Substitutions in a minibinder against the ribosomal silencing factor RsfS

The binder covered a surface of RsfS from Actinomycetota made up of the face of a beta sheet, neighbouring loops and a helical stretch. This surface mixed aliphatic and aromatic side chains with charged ones.

Target sequence: MTATESSLSLVRAAAKAASEKLAEDIVALDVSDQLAITDIFLIASASSERQVNAIVDGIEEELLQRDLRPVRREGRSEGRWVLLDYVEVVVHVQHEEDRVFYALDRLWKDCPVVDLQLDS

Starting binder, 90 residues: NPYEEEEKETDEDIQKKVNLLIEIVKEAKEIVEKAKAEGDELFLAALYGLLEIIRKDLNAMLKRATDKKLKKEIRELIKAVEEVMELIQQ

The predicted pose of the binder on its target:
């Protein structure tokens, strides 16, 4: 098994943690055709800054149980757009208003969607 | 060897990513210019973070590339990314 399976395991764990914190519009995009180091962007949103921060905390807690810490964090104090860089997976948690208004997803519009397996 | 295929980026693979990123950076510059016209500091700060990730990836490509013309092209693209990042900070 390769870095792709490792990236899938990581992103699915993060997505499950986000879902348990009631994140909305959770999507993972395979960006490995565009980027050399990063394989997957995980994007999730919430309706308040408090909920954005709760989702981020949940993701960080879940991944810390696997001994994973982000190498970079951006935006945590504002709760509007938080970026967690786990190297092969980059997590974006955004306030839903900003996600709609800016439509940054369009930069990745041709990227395949990853099956997050969030059936429950 | 699946590990060698998955780990190793050839100059051909790197060239393909560079070509795609040229278009992404052009589009990102247009979005930055629109956001500056709107005065939207939060949007610009978020896009700066994404541009930093792209710059990190380009530097990794530069370290792996072997062809001198490709390396020069990667350095020029890194400079273009940095110019957009500087535009955000103006």
């Amino acid at each position: 098994m390769t870095a792709t399976e490792s990236s899938l395991s990581l992103v699915r764990a993060a997505a499950k943690a986000a879902s348990e914190k009631l994140a909305e519009d959770i999507v993972a995009l395979d960006v490995s055709d565009q980027l050399a180091i990063t394989d997957i962007f995980l994007i999730a949103s919430a309706s308040s800054e408090r909920q954005v921060n709760a989702i981020v905390d949940g993701i960080e807690e879940e991944l810390l149980q696997r001994d994973l810490r982000p190498v970079r964090r951006e935006g945590r104090s504002e709760g509007r757009w938080v970026l967690l860089d786990y190297v092969e997976v980059v997590v974006h948690v955004q306030h839903e208003e900003d996600r709609v208004f800016y439509a940054l997803d369009r930069l990745w519009k041709d990227c395949p969607v990853v099956d997050l397996q969030l059936d429950s | 060897n699946p590990y060698e295929e998955e780990e190793k980026e050839t100059d051909e693979d790197i060239q393909k990513k560079v070509n795609l990123l040229i278009e992404i950076v052009k589009e990102a510059k247009e979005i930055v210019e629109k956001a500056k016209a709107e005065g939207d500091e939060l949007f610009l700060a978020a896009l700066y973070g994404l541009l930093e990730i792209i710059r990190k990836d380009l530097n990794a490509m530069l370290k792996r590339a072997t062809d001198k013309k490709l390396k020069k092209e990667i350095r020029e693209l890194i400079k273009a990314v940095e110019e957009v990042m500087e535009l955000i900070q103006q």

All structures and outcomes here came from computer prediction, and none was measured in an experiment. Each design was made from, and compared with, the best binder so far, called the reference.

1. L47Q/D57G, both in binder helix 2, scored below the starting binder. Binder L47 had only grazed target W81 and L104, whereas D57 had packed against target L35 and I37 and hydrogen-bonded to the I37 backbone. The variant could not be placed reliably. Losing that hydrogen bond was a plausible cause, although neither substitution was tested alone.

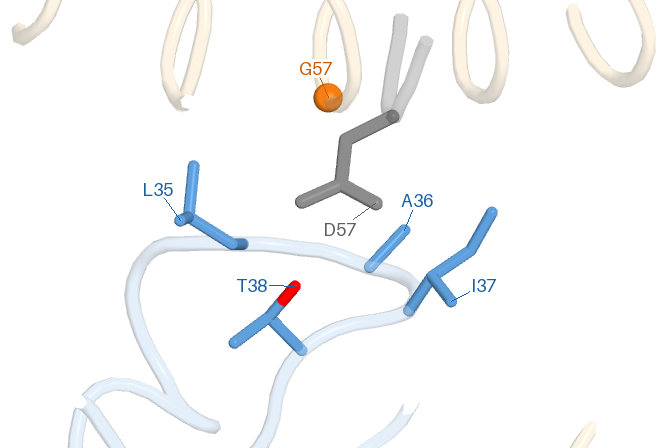
D57G beside target L35, A36, I37 and T38, with the old side chain in gray, the new residue in orange and the target in blue. Only one of the repeated predictions is pictured each time, with dashes for its possible hydrogen bonds; some don't hold up in repeat predictions, and the text doesn't count them.

2. K34L/K56R was a better predicted binder and became the reference. In helix 1, K34 had made no lasting contact, while L34 lay against target F101 and Y102. In helix 2, R56 kept the lysine's packing on target I37 and salt bridge to D85, and added a hydrogen bond to target T38. Either substitution could have supplied the gain.

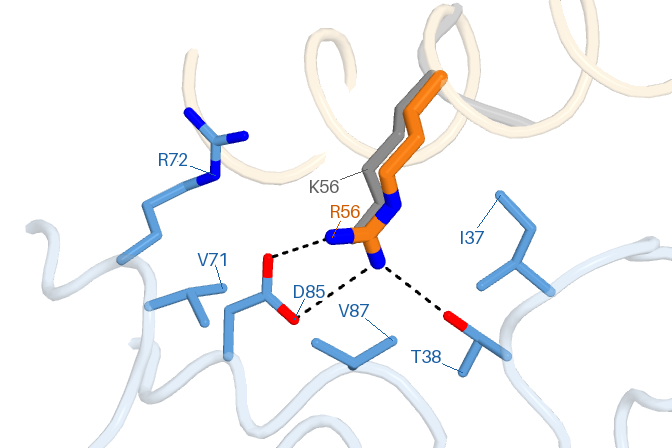
K56R with target I37, T38, R72 and D85.

3. D57M was predicted to destabilize the complex greatly. In the reference, the aspartate hydrogen-bonded to the backbone of target A36, I37 and T38; with methionine, no dependable binding mode emerged. This single substitution suggested that the target loop needed a compact polar partner for its backbone.

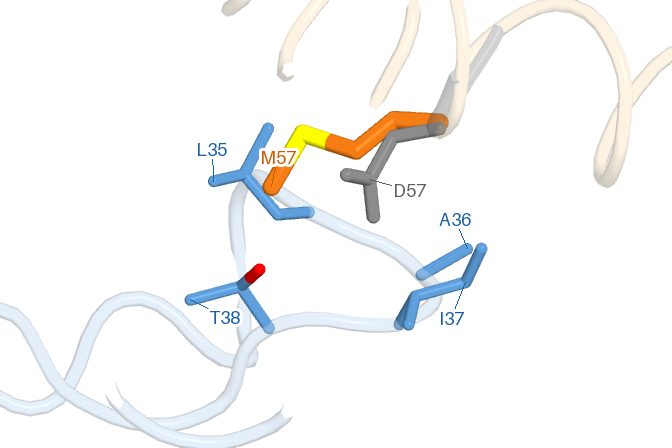
D57M, laid onto the reference pose, beside target L35 to T38.

4. L47G/E52N, in helix 2, scored level with the reference and was not kept. Glycine gave up the leucine's contact with target W81. N52 exchanged a salt bridge to target R72 for a hydrogen bond to target E74, whose negative charge had been close to the glutamate's. These losses and gains may have cancelled.

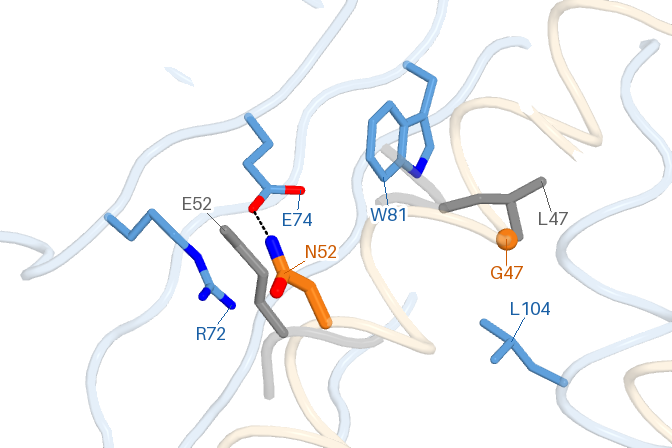
L47G/E52N with target R72, E74, W81 and L104.

5. L20H/I24F left predicted affinity about unchanged, so the reference stood. In helix 1, H20 touched target Q34 as leucine had, and F24 reached target L107 while retaining the contact with W108. The extra hydrophobic packing brought no evident benefit in this pair.

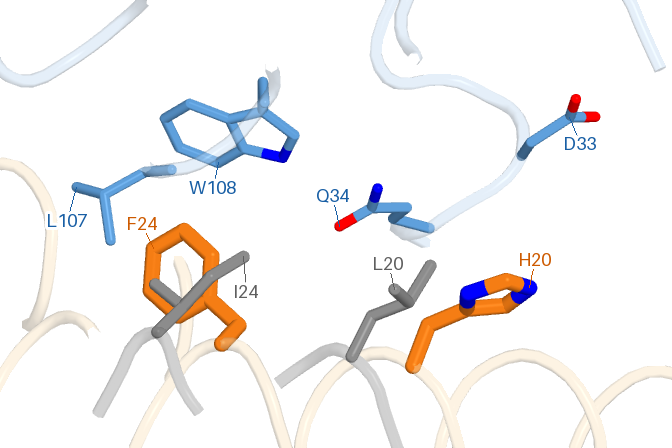
L20H/I24F with target D33, Q34, L107 and W108.

6. L21A/E27R, also in helix 1, came out about even and was set aside. Alanine no longer reached target L35. R27 still packed on target L107 and now hydrogen-bonded to its backbone, but also lay against the like-charged target K109. The new bond may have offset the repulsion and lost packing.

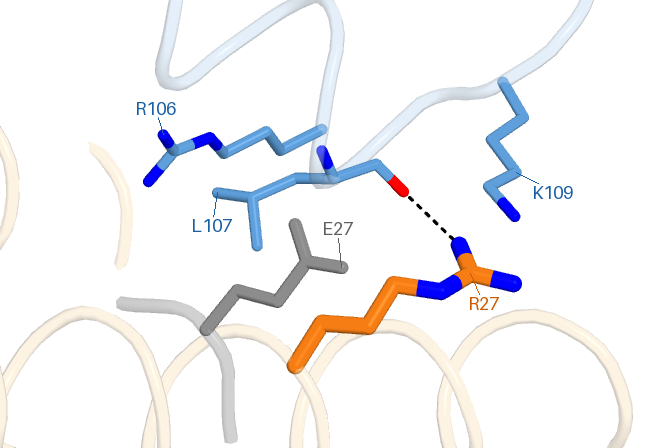
E27R with target R106, L107 and K109.

7. R56H made little difference to the prediction, and arginine was retained. Histidine merely brushed target I37, losing both the salt bridge to target D85 and the hydrogen bond to T38. Those polar links therefore seemed dispensable, although new packing by helix 1 may have compensated.

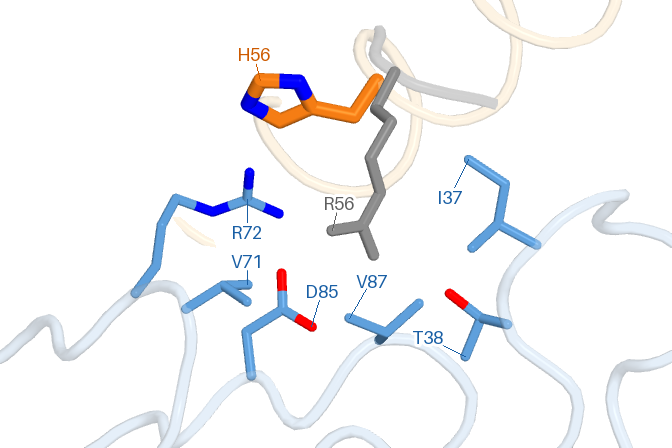
R56H with target I37, T38, R72 and D85.

8. I24Q/E27D scored about the same as the reference and was not carried forward. Position 24 traded packing on target W108 for hydrogen bonds to target Q34 and the L107 backbone. Position 27 shifted from target L107 to a salt bridge with target R106. This part of helix 1 appeared to accept varied chemistry.

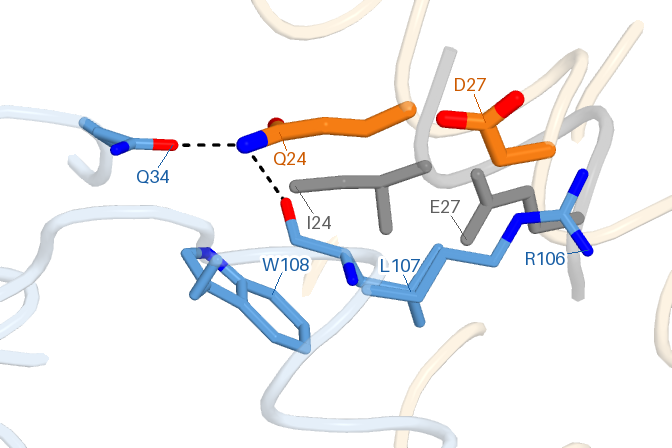
I24Q/E27D with target Q34, R106, L107 and W108.

9. With D57V/A60M, predicted affinity fell sharply. Both original helix 2 residues had rested on target I37, and the variant's placement was too uncertain to assign contacts. Valine's side chain could not replace the aspartate's hydrogen bonds, which fitted the D57M result. Methionine at position 60 may also have crowded the loop.

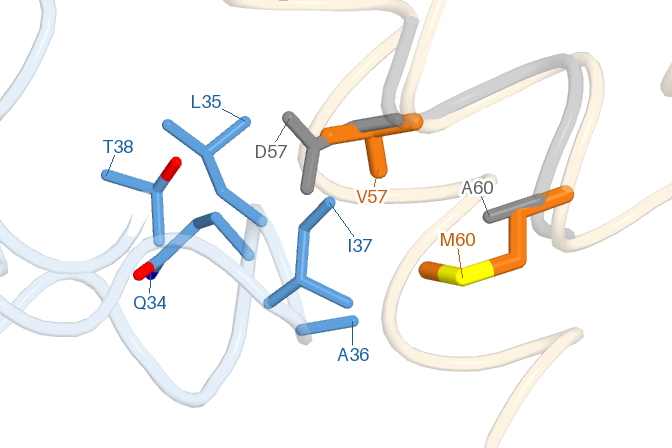
D57V/A60M beside target Q34 to T38.

10. I53W/D57N was a poorer predicted binder. In helix 2, I53 had sat on target strand residues L83, D85 and V90. Tryptophan kept V90 but otherwise reached target L35, T38, F41 and W108. N57 preserved the backbone bonds to target A36 and I37, while binder positions 56 and 57 both lost their bonds to target T38. The bulky ring may have disturbed this region, but its effect was not isolated.

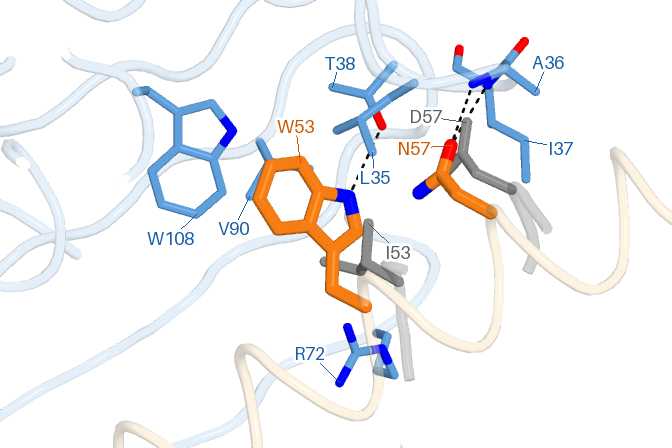
I53W/D57N with target L35 to T38, V90 and W108.

11. A46L/I53Y, in helix 2, came out far behind in the prediction. L46 added target H92 and V100 to the alanine's contact with W81, and Y53 kept the isoleucine's partners while hydrogen-bonding to target D85. These contacts did not explain the drop; the larger side chains may simply have fitted poorly against the sheet.

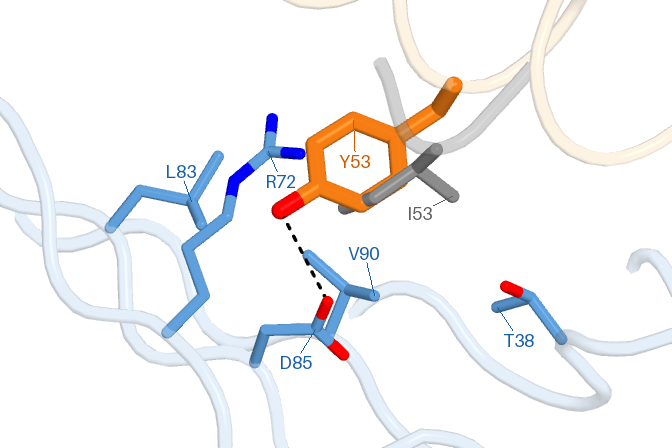
I53Y with target T38, R72, L83, D85 and V90.

12. E52F/R56I scored far below the reference. Binder E52 and R56 had formed salt bridges with target R72 and D85, respectively, and the variant found no convincing position on the target. Each bridge had been lost earlier to a polar replacement without an overall penalty. Removing both, or putting hydrophobic groups against this charged patch, was the likely problem.

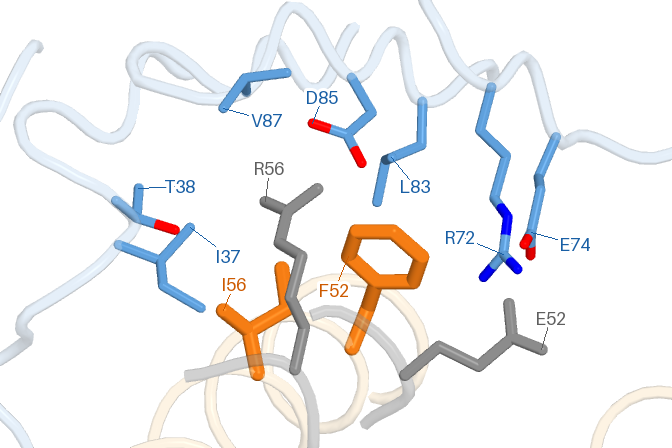
E52F/R56I with target I37, T38, R72, E74 and D85.

13. D40H, in the loop between binder helices 1 and 2, was essentially neutral in the prediction and was not adopted. Histidine preserved the packing and hydrogen bond with target Y102. It also removed a negative charge near target D98, so that repulsion had probably cost little.

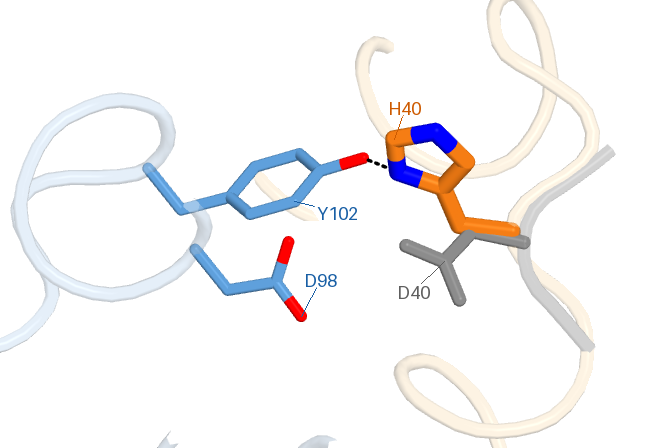
D40H with target D98 and Y102.

14. E27Q/L34E was predicted to stabilize the complex and became the reference, with R56 retained. In helix 1, Q27 only skimmed target R106 and L107, where glutamate had packed on L107. Position 34 left target F101 and Y102 to form a salt bridge with R106, and binder E38 and D40 paired with target R99. Better charge matching along the target's helical stretch was a reasonable explanation, though the substitutions were not separated.

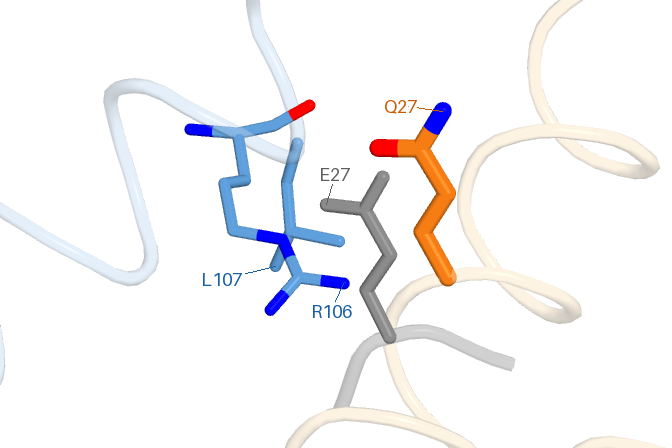
E27Q with target R106 and L107.

15. Predicted affinity rose with F43V/D57N, and both helix 2 substitutions entered the reference. V43 packed on target R99 and V100, where phenylalanine had met R99 and A103. N57 maintained the backbone bonds to target A36, I37 and T38 and added a bond to the T38 side chain. Able both to donate and to accept hydrogen bonds, the amide seemed compatible with this loop. Since D57N had also appeared in a poorer design, its own contribution remained uncertain.

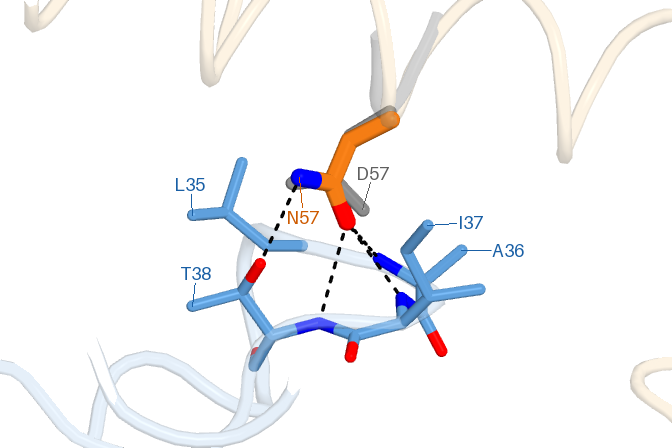
D57N beside target L35, A36, I37 and T38.

16. L50D, in helix 2, came out far ahead in the prediction and was kept. Leucine had packed among target F41, L104 and W108. Aspartate still touched F41 and hydrogen-bonded to target H92 and W108. Although the site looked hydrophobic, histidine and tryptophan offered ring nitrogens that leucine could not pair with. Satisfying them probably accounted for the gain from this single substitution.

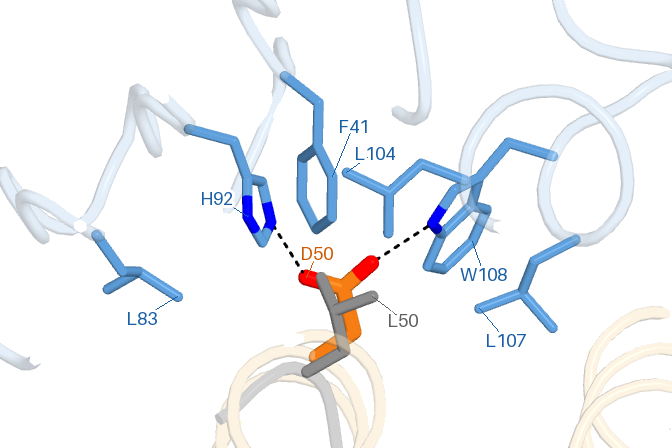
L50D with target F41, H92, L104 and W108.

Design 16 was the best overall and scored far above the start, from which it differed by E27Q/K34E/F43V/L50D/K56R/D57N.

Final binder: NPYEEEEKETDEDIQKKVNLLIEIVKQAKEIVEEAKAEGDELVLAALYGDLEIIRRNLNAMLKRATDKKLKKEIRELIKAVEEVMELIQQ

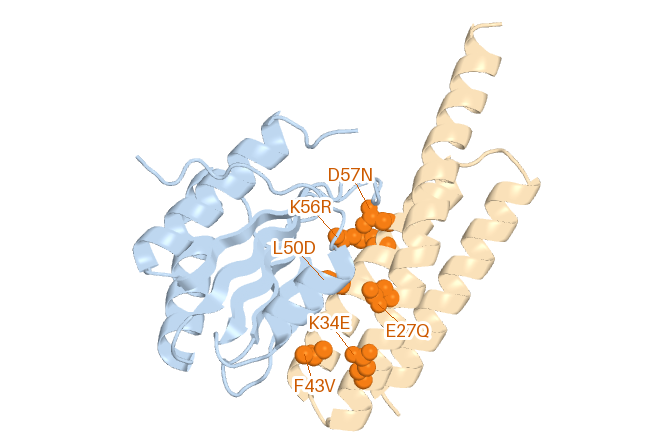
The final complex, with the target in pale blue, the binder in pale orange and the side chains that differed from the start as orange spheres.

Above all, the predictions favored short polar side chains at two places on binder helix 2: aspartate at 50, facing target H92 and W108, and aspartate or asparagine at 57, facing the backbone of target A36 to T38. Around these, they favored modestly sized hydrophobic residues, with alanine at binder position 46 and isoleucine at 53. Valine at 43 and glutamate at 34, the latter opposite target R106, were supported only as parts of paired substitutions. Binder K17 and M61 also contacted the target loop but were never varied, while binder positions 20, 24, 27 and 40 tolerated the replacements tried. The predictions disfavored designs with glycine or a hydrophobic residue at 57, a large aromatic ring at 53, or hydrophobic residues at both 52 and 56.